User: The target is a pentapeptide repeat-containing protein from Chloroflexota.

Target sequence: MANQQHLDLLKQSVHVWNQWRQEHPNILPDLSHSDLSWACLSNADLSGVNLNGVDFTWADLYRANLIKANLSQANLSGADLSGTHLCRANLDGADLNGALLYRANLRDTDLSQTNLQKAVLEETVLN

Starting nanobody, numbered sequentially: EVQLVESGGGLVQAGGSLRLSCVASGIDLSRRSLAWYRQPPGNERDWVATISRDQGYYADSVKGRFTVSRDNAKNTLYLQMNSLEPEDTATYYCWDDREQIWGQGTLVTVSS

All structures and outcomes here come from computation, not from experiment.

What happens with Y to W at position 57 of the binder?

Advisor: In CDR2, Y57 rests against the target's K11 and Q12. The mutant is expected to be a weaker binder, so the starting nanobody remains the working design. W57 keeps K11 but loses Q12, perhaps because the larger ring fits less well.

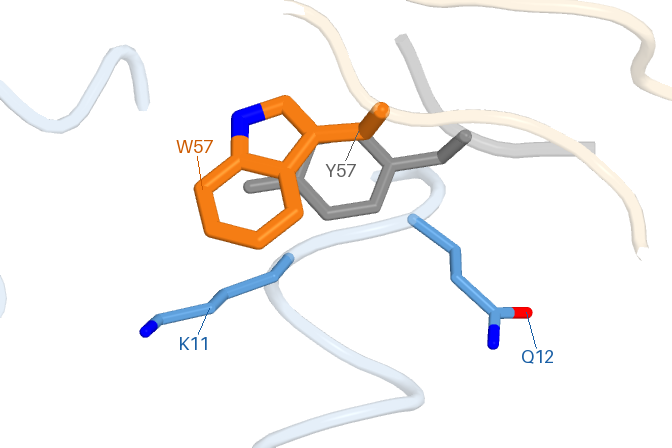
Y to W at position 57, with the old side chain gray, the new one orange, and target K11 and Q12 blue. Only one of the repeated predictions is pictured each time, with dashes for its possible hydrogen bonds; the discussion ignores those that don't recur across predictions.

User: What about R to A at position 98?

Advisor: R98 in CDR3 forms salt bridges with target D60 and D80, lies against S42 and Y62, and hydrogen-bonds to N43 through its backbone. A far weaker binder is expected, with no reliable placement on the target. Alanine has neither the reach nor the charge to pair with those aspartates, which probably explains the loss.

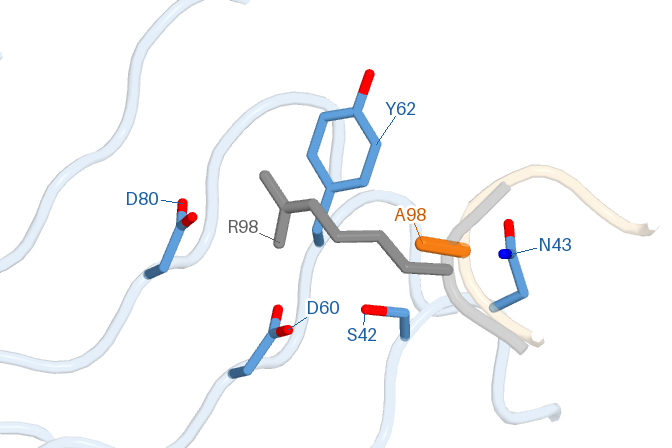
R to A at position 98, with target S42, N43, D60, Y62 and D80.

User: Suppose we combine S to G at position 33, T to N at 50, S to F at 52 and R to K at 53.

Advisor: S33 and S52 only graze target C40, T50 hydrogen-bonds to the backbone of target Q12, and R53 leans on target W38. This mutant is expected to be a stronger binder and becomes the working design.

G33 still just brushes C40. N50 bonds to the backbone of target K11 and Q12, and F52 nestles against target K11, L36 and A39. K53 trades W38 for a salt bridge with target D35 and a hydrogen bond to S37. The binder's W47 also gains a bond to the Q12 backbone, while its Y57 loses Q12. Burying the phenyl ring and adding polar pairings may both help, but no single change can take the credit.

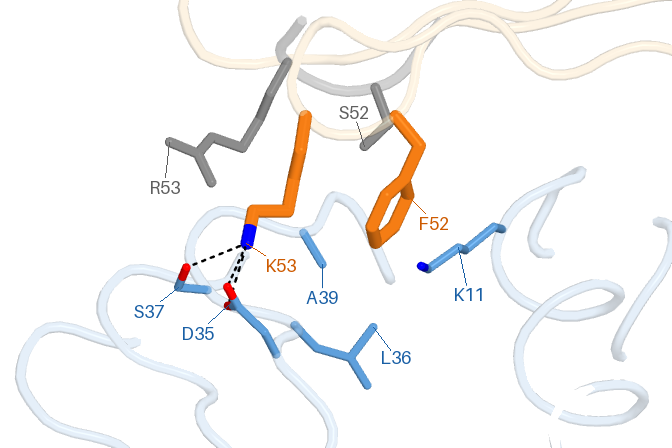
R to K at position 53 and S to F at 52, with the old binder overlaid on the new pose beside target K11, D35, L36, S37 and A39.

User: How about F to M at position 52, K to R at 53, Y to K at 57 and D to S at 97?

Advisor: F52 and K53 make the contacts just described, Y57 touches target K11, and D97 hydrogen-bonds with target V14, H15 and N43. The expectation is a much weaker binder. No dependable pose emerges, possibly because aromatic packing and the aspartate's bonding are disturbed together.

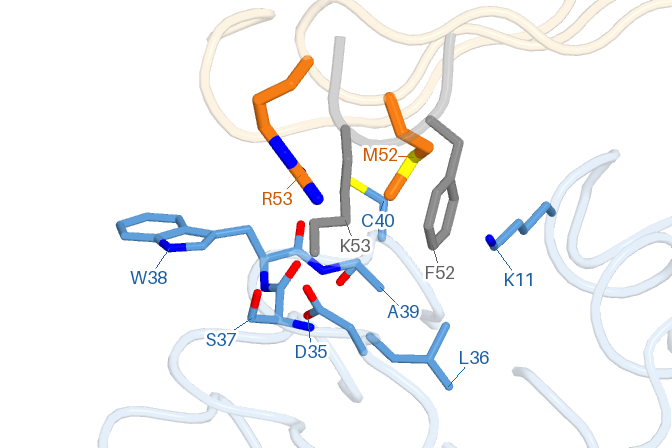
F to M at position 52 and K to R at 53, overlaid on the earlier pose near target K11, D35, L36, S37 and A39.

User: And N to R at position 50?

Advisor: N50 sits against target Q12 and bonds to the backbone there and at K11. This mutant is expected to be a weaker binder. R50 bonds to the backbone of target L10, K11 and C40 and touches Q12 and S13, but the binder's F52 loses target L36 and its D97 stops packing against V14. The long side chain may gain its bonds at the cost of neighboring packing.

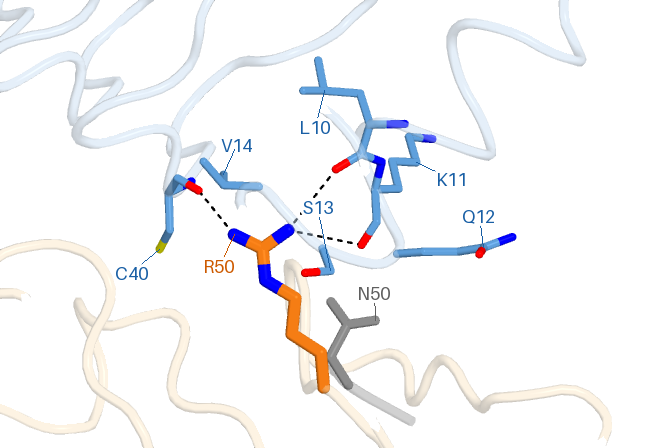
N to R at position 50, with target L10, K11, Q12, S13 and C40.

User: What of N to I at position 50, F to A at 52, Y to I at 57 and D to E at 97?

Advisor: N50, F52 and Y57 all meet the target around K11, while D97 engages target V14, H15 and N43. A far weaker binder is expected, without a convincing docked position. Isoleucine cannot make asparagine's side-chain hydrogen bonds and alanine cannot fill the ring's space, though the individual effects are unresolved.

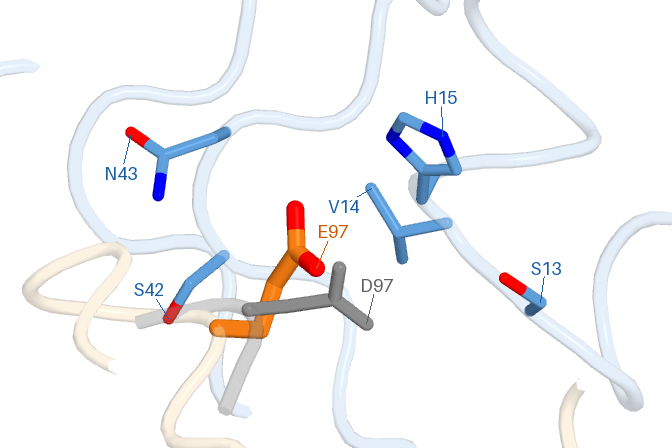
D to E at position 97, with target V14, H15, S42 and N43.

User: What does W to H at position 95 do?

Advisor: W95 in CDR3 lies against target H15. The mutant is expected to be a stronger binder, and H95 joins the working design. It touches the same H15, so the contacts do not explain the gain. A smaller, more polar ring may simply suit the spot.

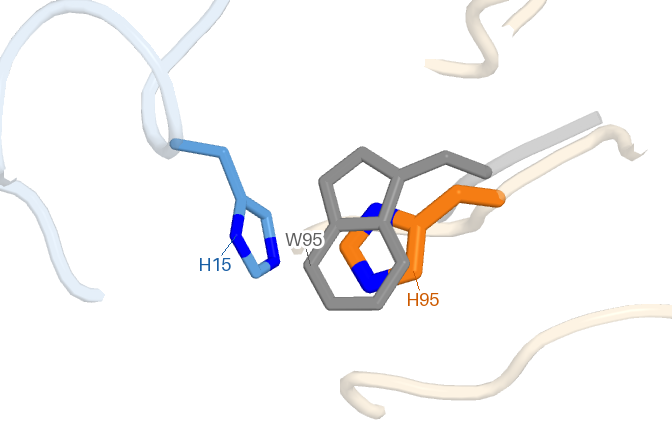
W to H at position 95, beside target H15.

User: Consider G to L at position 33, N to S at 50, D to T at 97 and R to W at 98.

Advisor: G33 skims target C40, N50 bonds to target K11 and Q12, D97 meets target V14 and N43, and R98 pairs with target D60 and D80. This is expected to be a much weaker binder, and its placement is uncertain. Losing the salt bridges could suffice, judging by the alanine mutant at 98.

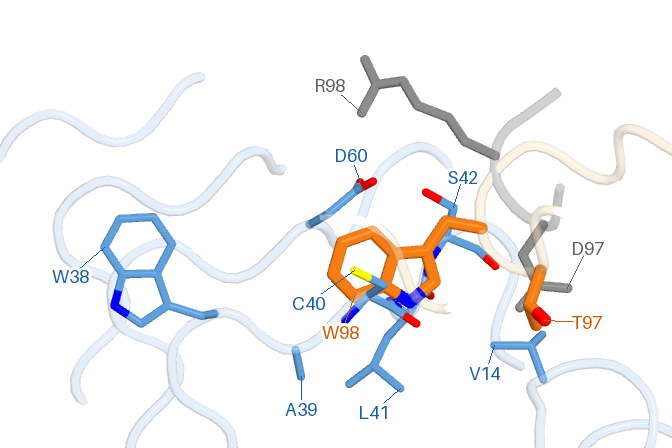
R to W at position 98 and D to T at 97, overlaid on the earlier pose near target V14, S42 and D60.

User: What about R to G at position 32, G to L at 33, Y to F at 57 and R to E at 98?

Advisor: R32 and G33 scarcely reach target C40, Y57 rests on target K11, and R98 bridges the target's aspartates. Expect a far weaker binder, with no credible pose. Glutamate would probably be repelled by D60 and D80, although the other changes may contribute.

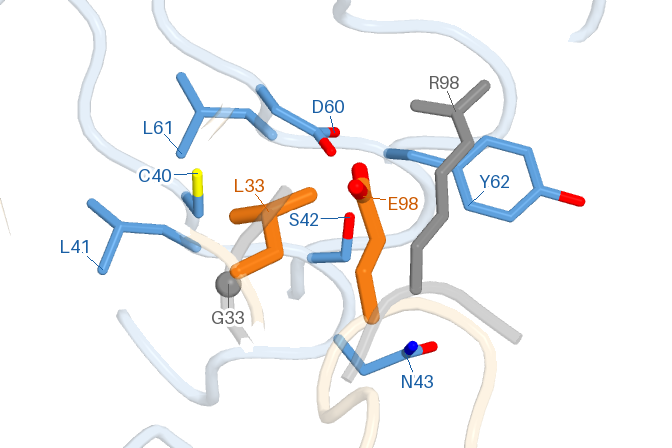
R to E at position 98 and G to L at 33, overlaid on the earlier pose near target C40, S42, N43, D60 and Y62.

User: And E to D at position 99?

Advisor: E99 has no lasting contact with the target. The mutant is expected to be about as strong a binder, so the working design keeps E99. D99 also stays clear of the target, and the binder's Q100 loses its contact with target N43 at little apparent cost.

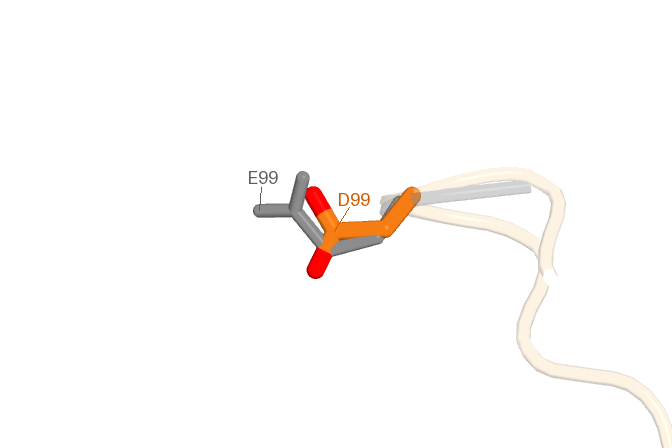
E to D at position 99, with no target residue close enough to draw.

User: How do R to Q at position 31, G to D at 33, F to L at 52 and Y to W at 57 fare?

Advisor: R31 lies on target W38, G33 grazes target C40, and F52 and Y57 share target K11. Together the changes are expected to give a much weaker binder, which cannot be placed reliably. W57 is already unfavorable alone in the starting nanobody, and a charge at 33 or the loss of the ring at 52 may add to that.

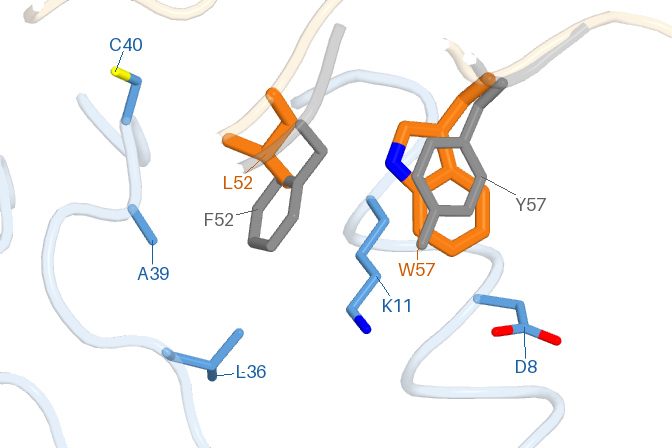
F to L at position 52 and Y to W at 57, overlaid on the earlier pose near target D8, K11, L36 and A39.

User: Take G to R at position 33, N to S at 50, R to S at 98 and Q to N at 100.

Advisor: G33 is near target C40, N50 bonds to target K11 and Q12, R98 pairs with target D60 and D80, and Q100 touches target N43. This mutant is expected to be a far weaker binder, with no settled pose. Serine cannot replace the salt bridges at 98, and arginine may crowd position 33.

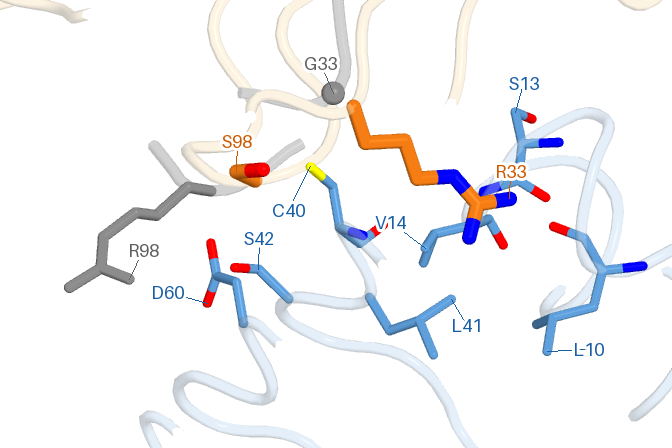
R to S at position 98 and G to R at 33, overlaid on the earlier pose near target V14, C40, S42 and D60.

User: What happens with Q to P at position 100?

Advisor: Q100 rests against target N43. A much weaker binder is expected, and P100 hardly reaches N43. Since that contact also disappears harmlessly in the mutant at 99, the likelier cause is proline restricting the CDR3 backbone.

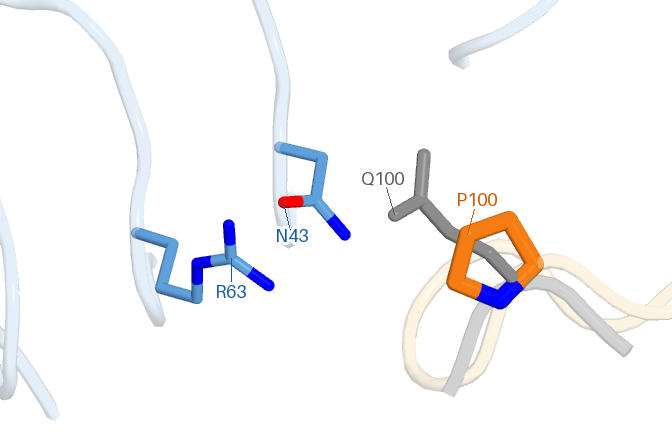
Q to P at position 100, with target N43 and R63.

User: And L to T at position 34?

Advisor: L34 in CDR1 makes no consistent contact with the target. The mutant is expected to be a far stronger binder and becomes the working design. T34 makes none either, but the binder's D97 gains a hydrogen bond to the backbone of target H15. An indirect adjustment of the loops is plausible, though the contacts do not fully explain so large a gain.

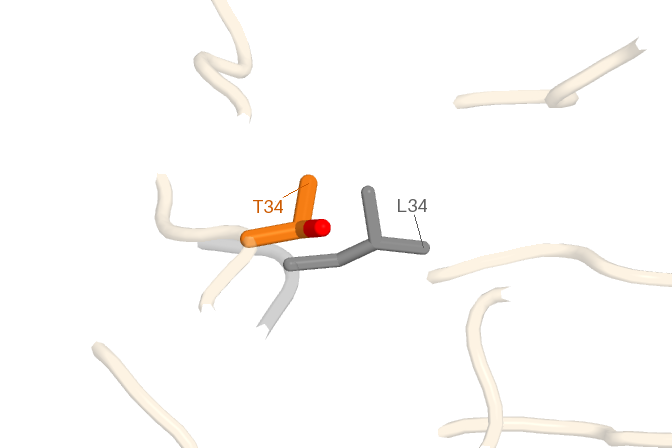
L to T at position 34, with no target residue near enough to show.

User: What about R to G at position 31, R to W at 32, F to R at 52 and D to T at 97?

Advisor: R31 meets target W38 and R32 brushes target C40. F52 covers target K11, L36 and A39, while D97 bonds with target V14, H15 and N43. The result is expected to be a much weaker binder, lacking a trustworthy pose. One possible cause is the positive charge at 52, facing a nonpolar patch beside a lysine.

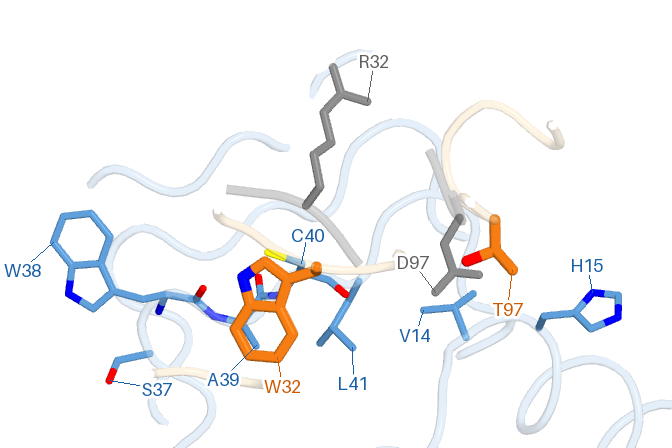
D to T at position 97 and R to W at 32, overlaid on the earlier pose near target V14, H15, W38 and C40.

User: How about N to G at position 50?

Advisor: N50 hydrogen-bonds to the backbone of target K11 and Q12. A weaker binder is expected, so N50 stays. G50 keeps no steady hold on the target, presumably because it has no side chain to span the gap.

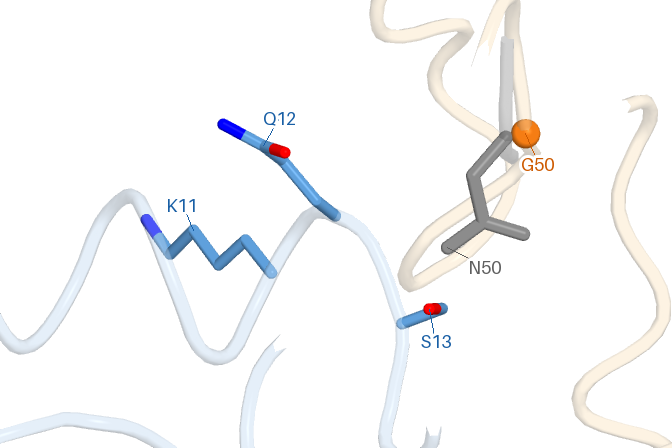
N to G at position 50, with target K11, Q12 and S13.

User: Which design comes out best, and what does this target want?

Advisor: The best design carries G33, T34, N50, F52, K53 and H95, and is expected to be a far stronger binder than the start, with a confidently modelled interface.

Its sequence is: EVQLVESGGGLVQAGGSLRLSCVASGIDLSRRGTAWYRQPPGNERDWVANIFKDQGYYADSVKGRFTVSRDNAKNTLYLQMNSLEPEDTATYYCHDDREQIWGQGTLVTVSS

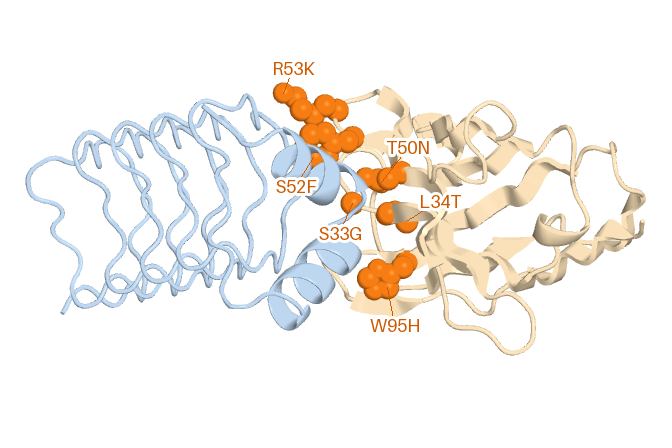
The whole complex, with the target pale blue, the binder pale orange, and side chains that differ from the start as orange spheres.

In CDR3, the predictions favor a long, positive R98 for target D60 and D80, and histidine over tryptophan at 95 beside target H15. The binder's Y37 and W102 also meet H15, and its W47 lies on target Q12 and V16. D97 bonds to the target backbone at V14 and H15, though it is never changed alone.

In CDR2, they favor a medium-sized polar N50 for the target backbone at K11 and Q12, and tyrosine over tryptophan at 57. An aromatic F52 on target K11, L36 and A39, a positive K53 by target D35, and a tiny G33 are supported only as part of a group. Away from the interface, threonine is preferred to leucine at 34.

They argue against removing the charge at 98, putting proline at 100, or using arginine or glycine at 50. Extra hydrogen bonds need not improve predicted binding when nearby packing is lost.